# Side-chain choices in a minibinder for a YdhG-like protein

The target is a YdhG-like domain-containing protein from Actinomycetes. Its binding site consists mostly of strands and loops, which the 92-residue minibinder meets chiefly through its first helix.

Target sequence: MTEVTEYVASLTGPERDLVARLLDRARALVPGVEEGTSYGMAAFRHRGRPLVAVAVGSRGCTAYPFSSDVTAAVLATPDGFDATKGGIRFTADHPLPDAAFDALVAGRRAEIDAALDRVRG

Starting binder sequence: SLKYILASAKMVIVDLALFLEPGEEPTEEQIKEVYNFFRNIVGDKLEEYTSYEEAKEYLIKLMKAKDDPEEFKKIMDEFLKLLRERIIKVNQ

Co-folded model of the target and the binder:
């Protein structure tokens, strides 16, 4: 399964290197992360749940942790970023800091683990 | 480019899907906001590519399907293909 890898390879704009670098950070943070799709987007998945996607549009990028709670928690830290309930917008000129992206990934992983561990336990 | 225009349209639809609670229907105001965002992406010819009523119909179907990944993808691909074909036709 290579959906995220193929997505990055398809990018041709100025955000390609930034998006590739952020997605490589997610791989390092969540060893064994799965590639797949969520909401028709290429997305990393953890234990069968949507973890994170970074999508590029004509007006910039959005990082999606698939969680409004995680998005809100990370926004309390960095200044000057737009958000939707589903994600944080950024551009090559105003990139999402690595620490903020790492917090999105770590926060969403913790949500997935808590939900799945509660069901089992 | 057309690829990134269509990607932006997909992204705003996904934002709405993530915003709504399970089973929640989109309001007319939310649908209008999405359609206005489409206008910001494609410009003044939006109505030549998709009418408000057509786009609303697709948005409602997508929100109803958001917990069925296969159906959501099918409807999304259908709508984006329609937009792509009409943008090409109208501007060629």

All structures and binding outcomes here are computed, not measured. Each variant is made from the reference, the best design so far, and compared with it.

## Tyr4→Gln

Q: Binder Tyr4, in helix 1, lies against target Val56, Gly57 and Ser58 and hydrogen-bonds to the backbone of target Thr12. If we make Tyr4→Gln, do we lose affinity?

A: Yes, predicted affinity falls. The variant cannot be placed reliably on the target, so its contacts are unknown. Glutamine probably cannot replace the broad packing surface of the ring.

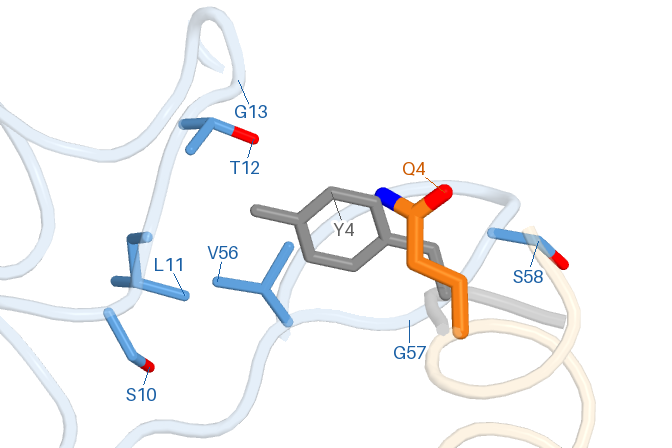
Tyr4→Gln, with the old side chain in gray, the new one in orange, and target residues including Thr12, Val56 and Ser58 in blue. These views use one predicted model apiece and draw its polar contacts as dashes; the discussion ignores those that don't recur across predictions.

## Pro69→Asp

Q: Binder Pro69, in helix 4, makes no consistent contact with the target. Would the binder bind better or worse after Pro69→Asp?

A: Far better, by prediction, and Asp69 joins the reference. It only grazes target Thr37, Ser38 and Tyr39, while binder Lys73 now rests against target Gly40. Replacing rigid proline may let helix 4 settle against the target, though these light contacts hardly explain so large a gain.

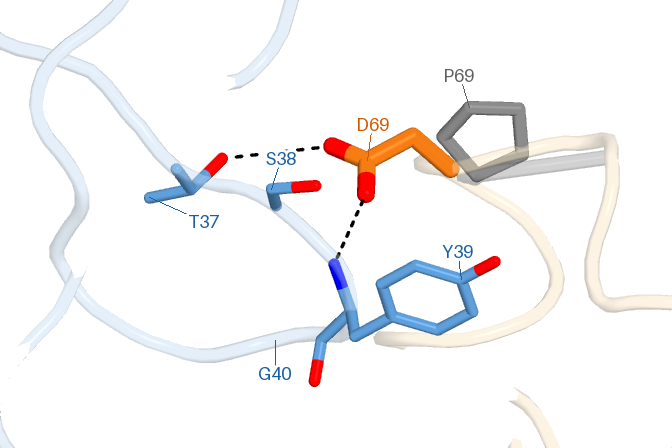
Pro69→Asp beside target Thr37, Ser38, Tyr39 and Gly40.

## Asp15→Gln

Q: Binder Asp15, in helix 1, touches and hydrogen-bonds to target Thr84 and forms a salt bridge with target Arg89. Is the Asp15→Gln variant going to bind the target worse?

A: Yes, it is predicted to bind far worse, and no dependable bound structure emerges. Glutamine is longer and uncharged, which suggests that this polar patch prefers a short, acidic side chain.

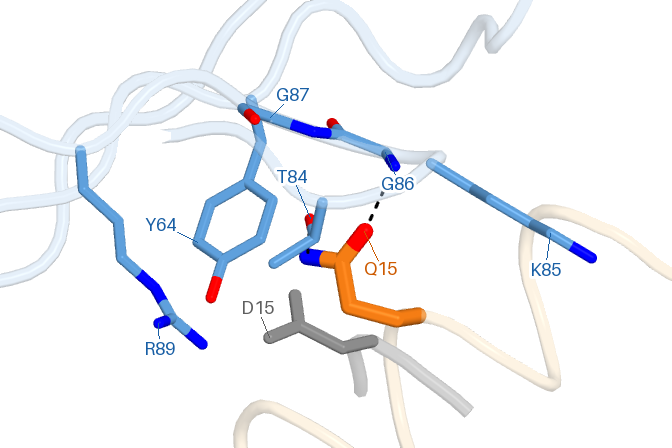
Asp15→Gln with target residues including Tyr64, Thr84 and Arg89.

## Ser8→Tyr

Q: Binder Ser8, in helix 1, hydrogen-bonds to both the backbone and the side chain of target Ser58. Does the Ser8→Tyr variant represent an improvement in binding?

A: No; predicted binding is neither clearly better nor worse, and the reference keeps serine. The tyrosine leans on target Gly57 and Arg59, binder Met11 reaches target Cys61, and binder Asn40 hydrogen-bonds to target Arg59. These additions seem to offset the lost hydrogen bonds.

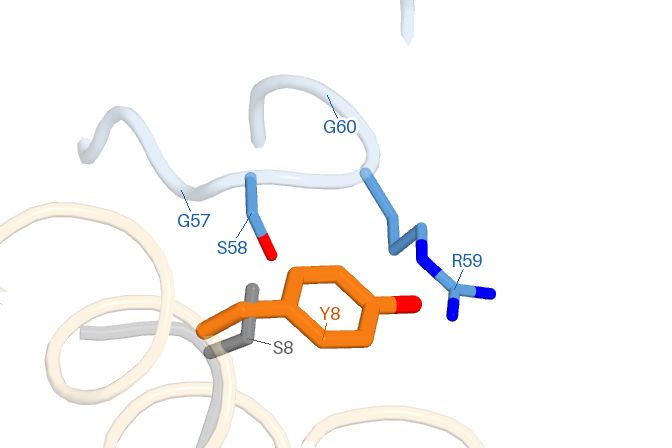
Ser8→Tyr beside target Gly57, Ser58, Arg59 and Gly60.

## Val14→Phe

Q: Binder Val14, in helix 1, sits against Tyr39 in a target loop. Is Val14→Phe an upgrade over the reference for binding?

A: No, it is a large predicted downgrade, with no trustworthy placement of the binder. Both side chains are hydrophobic, so the likely problem is fitting a bulky ring into a space suited to valine.

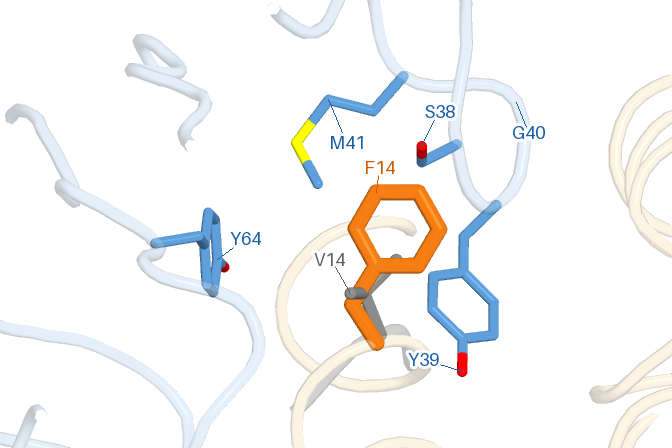
Val14→Phe with target residues including Tyr39, Met41 and Tyr64.

## Tyr4→Thr and Ile5→Ser

Q: In the reference, binder Tyr4 contacts target Leu11 and Val56 through Ser58 and hydrogen-bonds to target Thr12. Its neighbor Ile5 only brushes target Ser58. Do Tyr4→Thr and Ile5→Ser together disrupt association with the target?

A: Yes, modelled association is weakened. Binder Thr4 retains only the packing and a backbone hydrogen bond with target Ser58, and binder Asp15 loses its salt bridge. The missing ring is a plausible cause, but this variant cannot separate the two mutations.

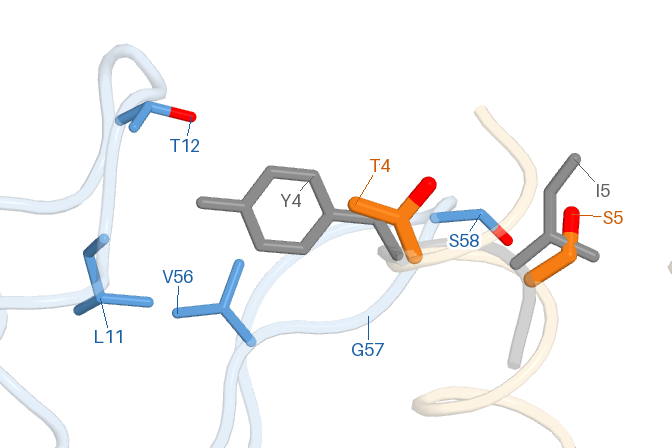
Tyr4→Thr and Ile5→Ser with target Leu11, Thr12, Val56, Gly57 and Ser58.

## Ala7→Gly

Q: Binder Ala7, in helix 1, lightly touches target Val56 and Gly57. If we make Ala7→Gly, do we lose affinity?

A: Yes, computed affinity falls. Glycine keeps the same faint contacts, and binder Tyr4 even adds a hydrogen bond to the backbone of target Gly13. The contacts do not explain the loss; glycine's flexibility may destabilize the helix.

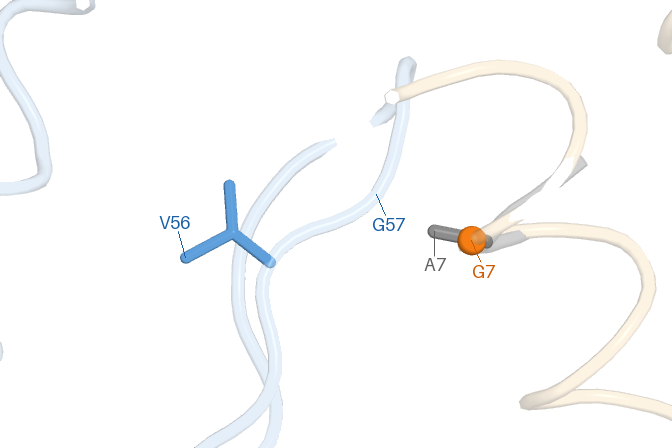
Ala7→Gly beside target Val56 and Gly57.

## Val14→Met

Q: Binder Val14 presents a short, branched side chain to target Tyr39. Would the binder bind better or worse after Val14→Met?

A: Far worse, according to the prediction, and the bound arrangement is uncertain. Flexible methionine and rigid phenylalanine both fare badly here, which points to limited room.

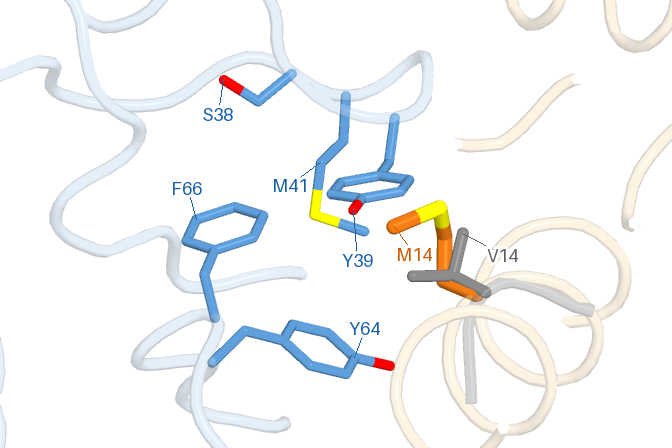
Val14→Met with target residues including Tyr39, Met41, Tyr64 and Phe66.

## Phe37→Glu

Q: Binder Phe37, in helix 2, has no lasting contact with the target. Is the Phe37→Glu variant going to bind worse?

A: No, it is predicted to bind better, and Glu37 is carried forward. It forms a salt bridge with target Arg59, against which binder Ile41 now packs. Meanwhile, binder Asp15 trades its salt bridge for a hydrogen bond to the backbone of target Gly86. The new charge pair probably drives the gain.

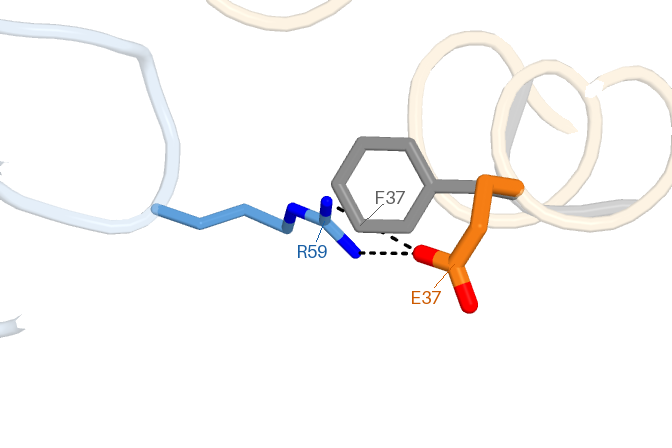
Phe37→Glu beside target Arg59.

## Phe72→Asn

Q: Binder Phe72, in helix 4, rests against target Tyr39. Does the Phe72→Asn variant represent an improvement in binding?

A: No, it is a large predicted regression. Asparagine still touches target Tyr39 and hydrogen-bonds to its backbone, and binder Leu62 and Met76 also reach that tyrosine. However, binder Tyr4 and Asp15 each lose a hydrogen bond, and binder Lys10 stops packing against target Gly40. A small polar group appears to be a poor substitute for ring-to-ring contact.

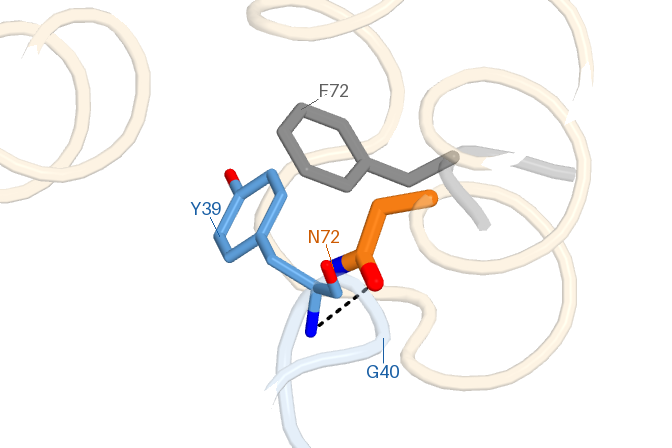
Phe72→Asn beside target Tyr39 and Gly40.

## Tyr4→Ser

Q: Binder Tyr4 spans two target segments, Leu11 to Thr12 and Val56 to Ser58. Is Tyr4→Ser an upgrade over the reference for binding?

A: No, it is a predicted downgrade. Serine keeps only the packing and backbone hydrogen bond with target Ser58, although binder Met11 gains contact with target Tyr64. Like glutamine and threonine, serine presumably lacks the reach and surface to engage both segments well.

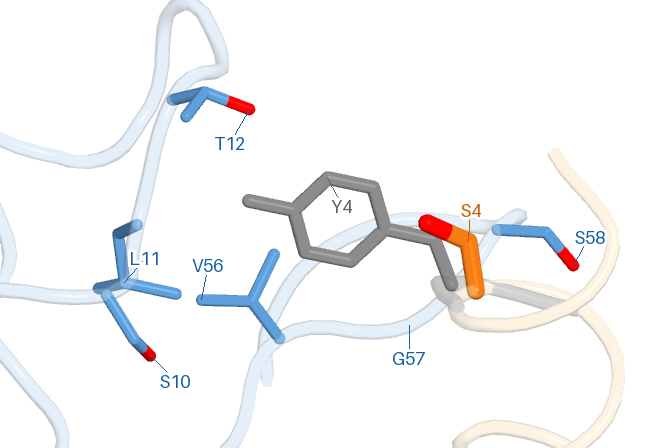
Tyr4→Ser with target residues including Leu11, Thr12, Val56 and Ser58.

## Ile5→Ser and Phe19→Ser

Q: In binder helix 1, Ile5 skims target Ser58 and Phe19 lies against target Lys85. Do Ile5→Ser and Phe19→Ser together disrupt association with the target?

A: No, modelled association is promoted, and both mutations enter the reference. Each serine keeps its predecessor's contact. Binder Asp15 gives up its bond to target Gly86, hydrogen-bonds to target Tyr64 and regains the salt bridge with target Arg89. A smaller neighbor one turn away may help the aspartate settle, but neither mutation is tested alone, so the credit belongs to the pair.

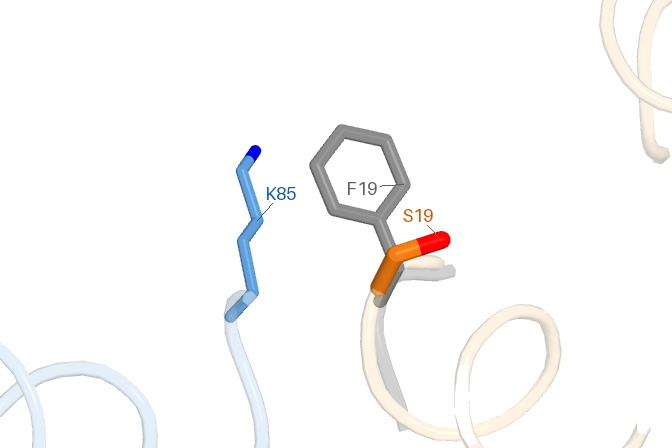
Phe19→Ser beside target Lys85.

## Val12→Gln and Phe72→Arg

Q: Binder Val12, in helix 1, just reaches target Arg59, while binder Phe72 lies against target Tyr39. If we make Val12→Gln and Phe72→Arg, do we lose affinity?

A: Yes, expected affinity falls. The glutamine's contact stays marginal, and the arginine touches target Tyr39 and hydrogen-bonds to its backbone. Binder Lys66 and Asp67 also meet that tyrosine, but binder Lys10 loses its hydrogen bond to target Gly40, and binder Ile41 leaves target Arg59. The result fits a preference for phenylalanine at binder position 72, though either mutation could be responsible.

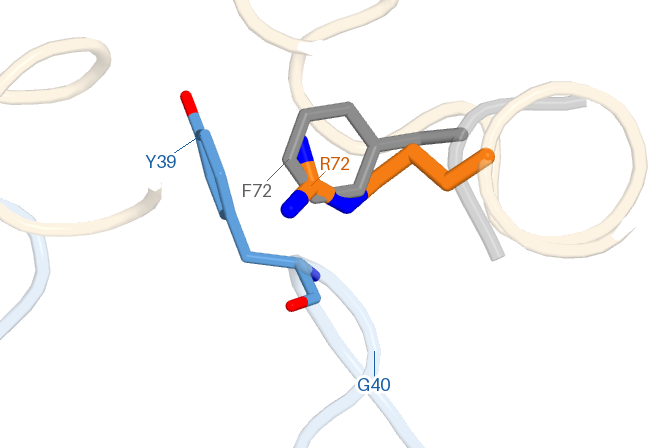
Phe72→Arg beside target Tyr39 and Gly40.

## Met11→Leu

Q: Binder Met11, in helix 1, reaches Ala55 and Thr62 on the target's strands. Would the binder bind better or worse after Met11→Leu?

A: Far worse, by prediction. Leucine touches target Ala55 and Tyr64 but misses Thr62. Binder Tyr4 loses hydrogen bonds to the backbones of target Thr12 and Ser58, and binder Ile41 parts from target Arg59. Leucine's shorter, branched shape may shift the helix, so a seemingly conservative swap disturbs distant contacts.

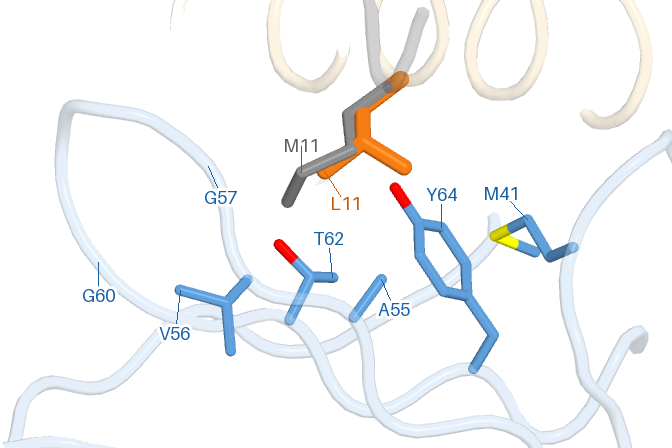
Met11→Leu with target residues including Ala55, Thr62 and Tyr64.

## Asp15→Gly

Q: Binder Asp15 now hydrogen-bonds to target Tyr64, touches target Thr84 and pairs with target Arg89. Is the Asp15→Gly variant going to bind worse?

A: Yes, predicted binding is worse. Glycine makes no stable target contact, and new contacts from binder Met11 to target Val56 and Tyr64 do not compensate. As with glutamine, losing the carboxylate is the likely cost.

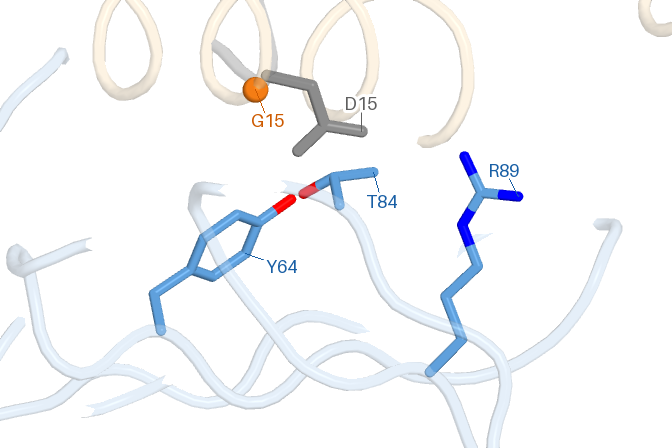
Asp15→Gly with target Tyr64, Thr84 and Arg89.

## Leu18→Val

Q: Binder Leu18, in helix 1, nestles among target Tyr39, Tyr64, Phe66 and Gly86. Does the Leu18→Val variant represent an improvement in binding?

A: No, it is a predicted regression. Valine exchanges contact with target Tyr64 for target Ser67, and binder Asp15 loses its salt bridge. Valine is probably too short to fill this aromatic pocket.

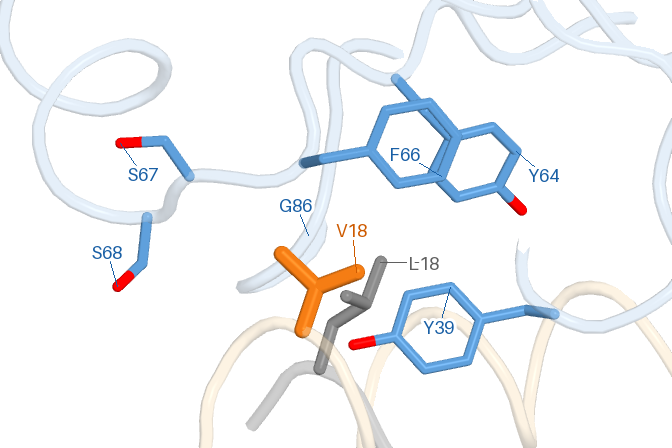
Leu18→Val with target residues including Tyr39, Tyr64, Phe66 and Ser67.

## The overall best design

The best design carries Ile5→Ser, Phe19→Ser, Phe37→Glu and Pro69→Asp, and is predicted to bind far better than the start. In its confidently modelled interface, binder Asp69 forms a salt bridge with target Arg45, another possible reason for that mutation's benefit.

Final binder sequence: SLKYSLASAKMVIVDLALSLEPGEEPTEEQIKEVYNEFRNIVGDKLEEYTSYEEAKEYLIKLMKAKDDDEEFKKIMDEFLKLLRERIIKVNQ

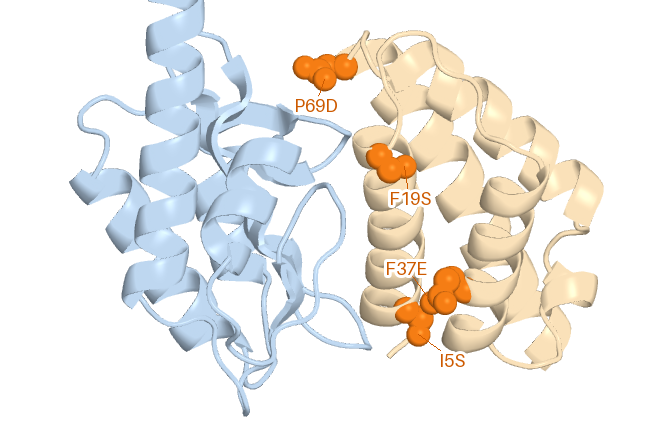
The whole final complex, with the target in pale blue, the binder in pale orange, and side chains that differ from the start as orange spheres.

## What this target wants from a binder

The predictions favor a closely fitted helix 1. On the binder, that means tyrosine at position 4 to span two target segments, unbranched methionine at 11, compact valine at 14, aspartate at 15 for the polar patch, and leucine at 18 for the aromatic pocket. Helix 4 contributes Phe72 against target Tyr39.

Around this core, they favor acidic side chains at binder positions 37 and 69, facing target Arg59 and Arg45. Serines at binder positions 5 and 19 are favored as a pair, and position 8 accepts serine or tyrosine.

The binder changes to avoid, by these predictions, are extra bulk at 14, smaller side chains at 4 or 18, leucine at 11, glycine at 7, loss of the acid at 15, and polar replacements at 72. An added hydrogen bond does not necessarily repay a poorer fit.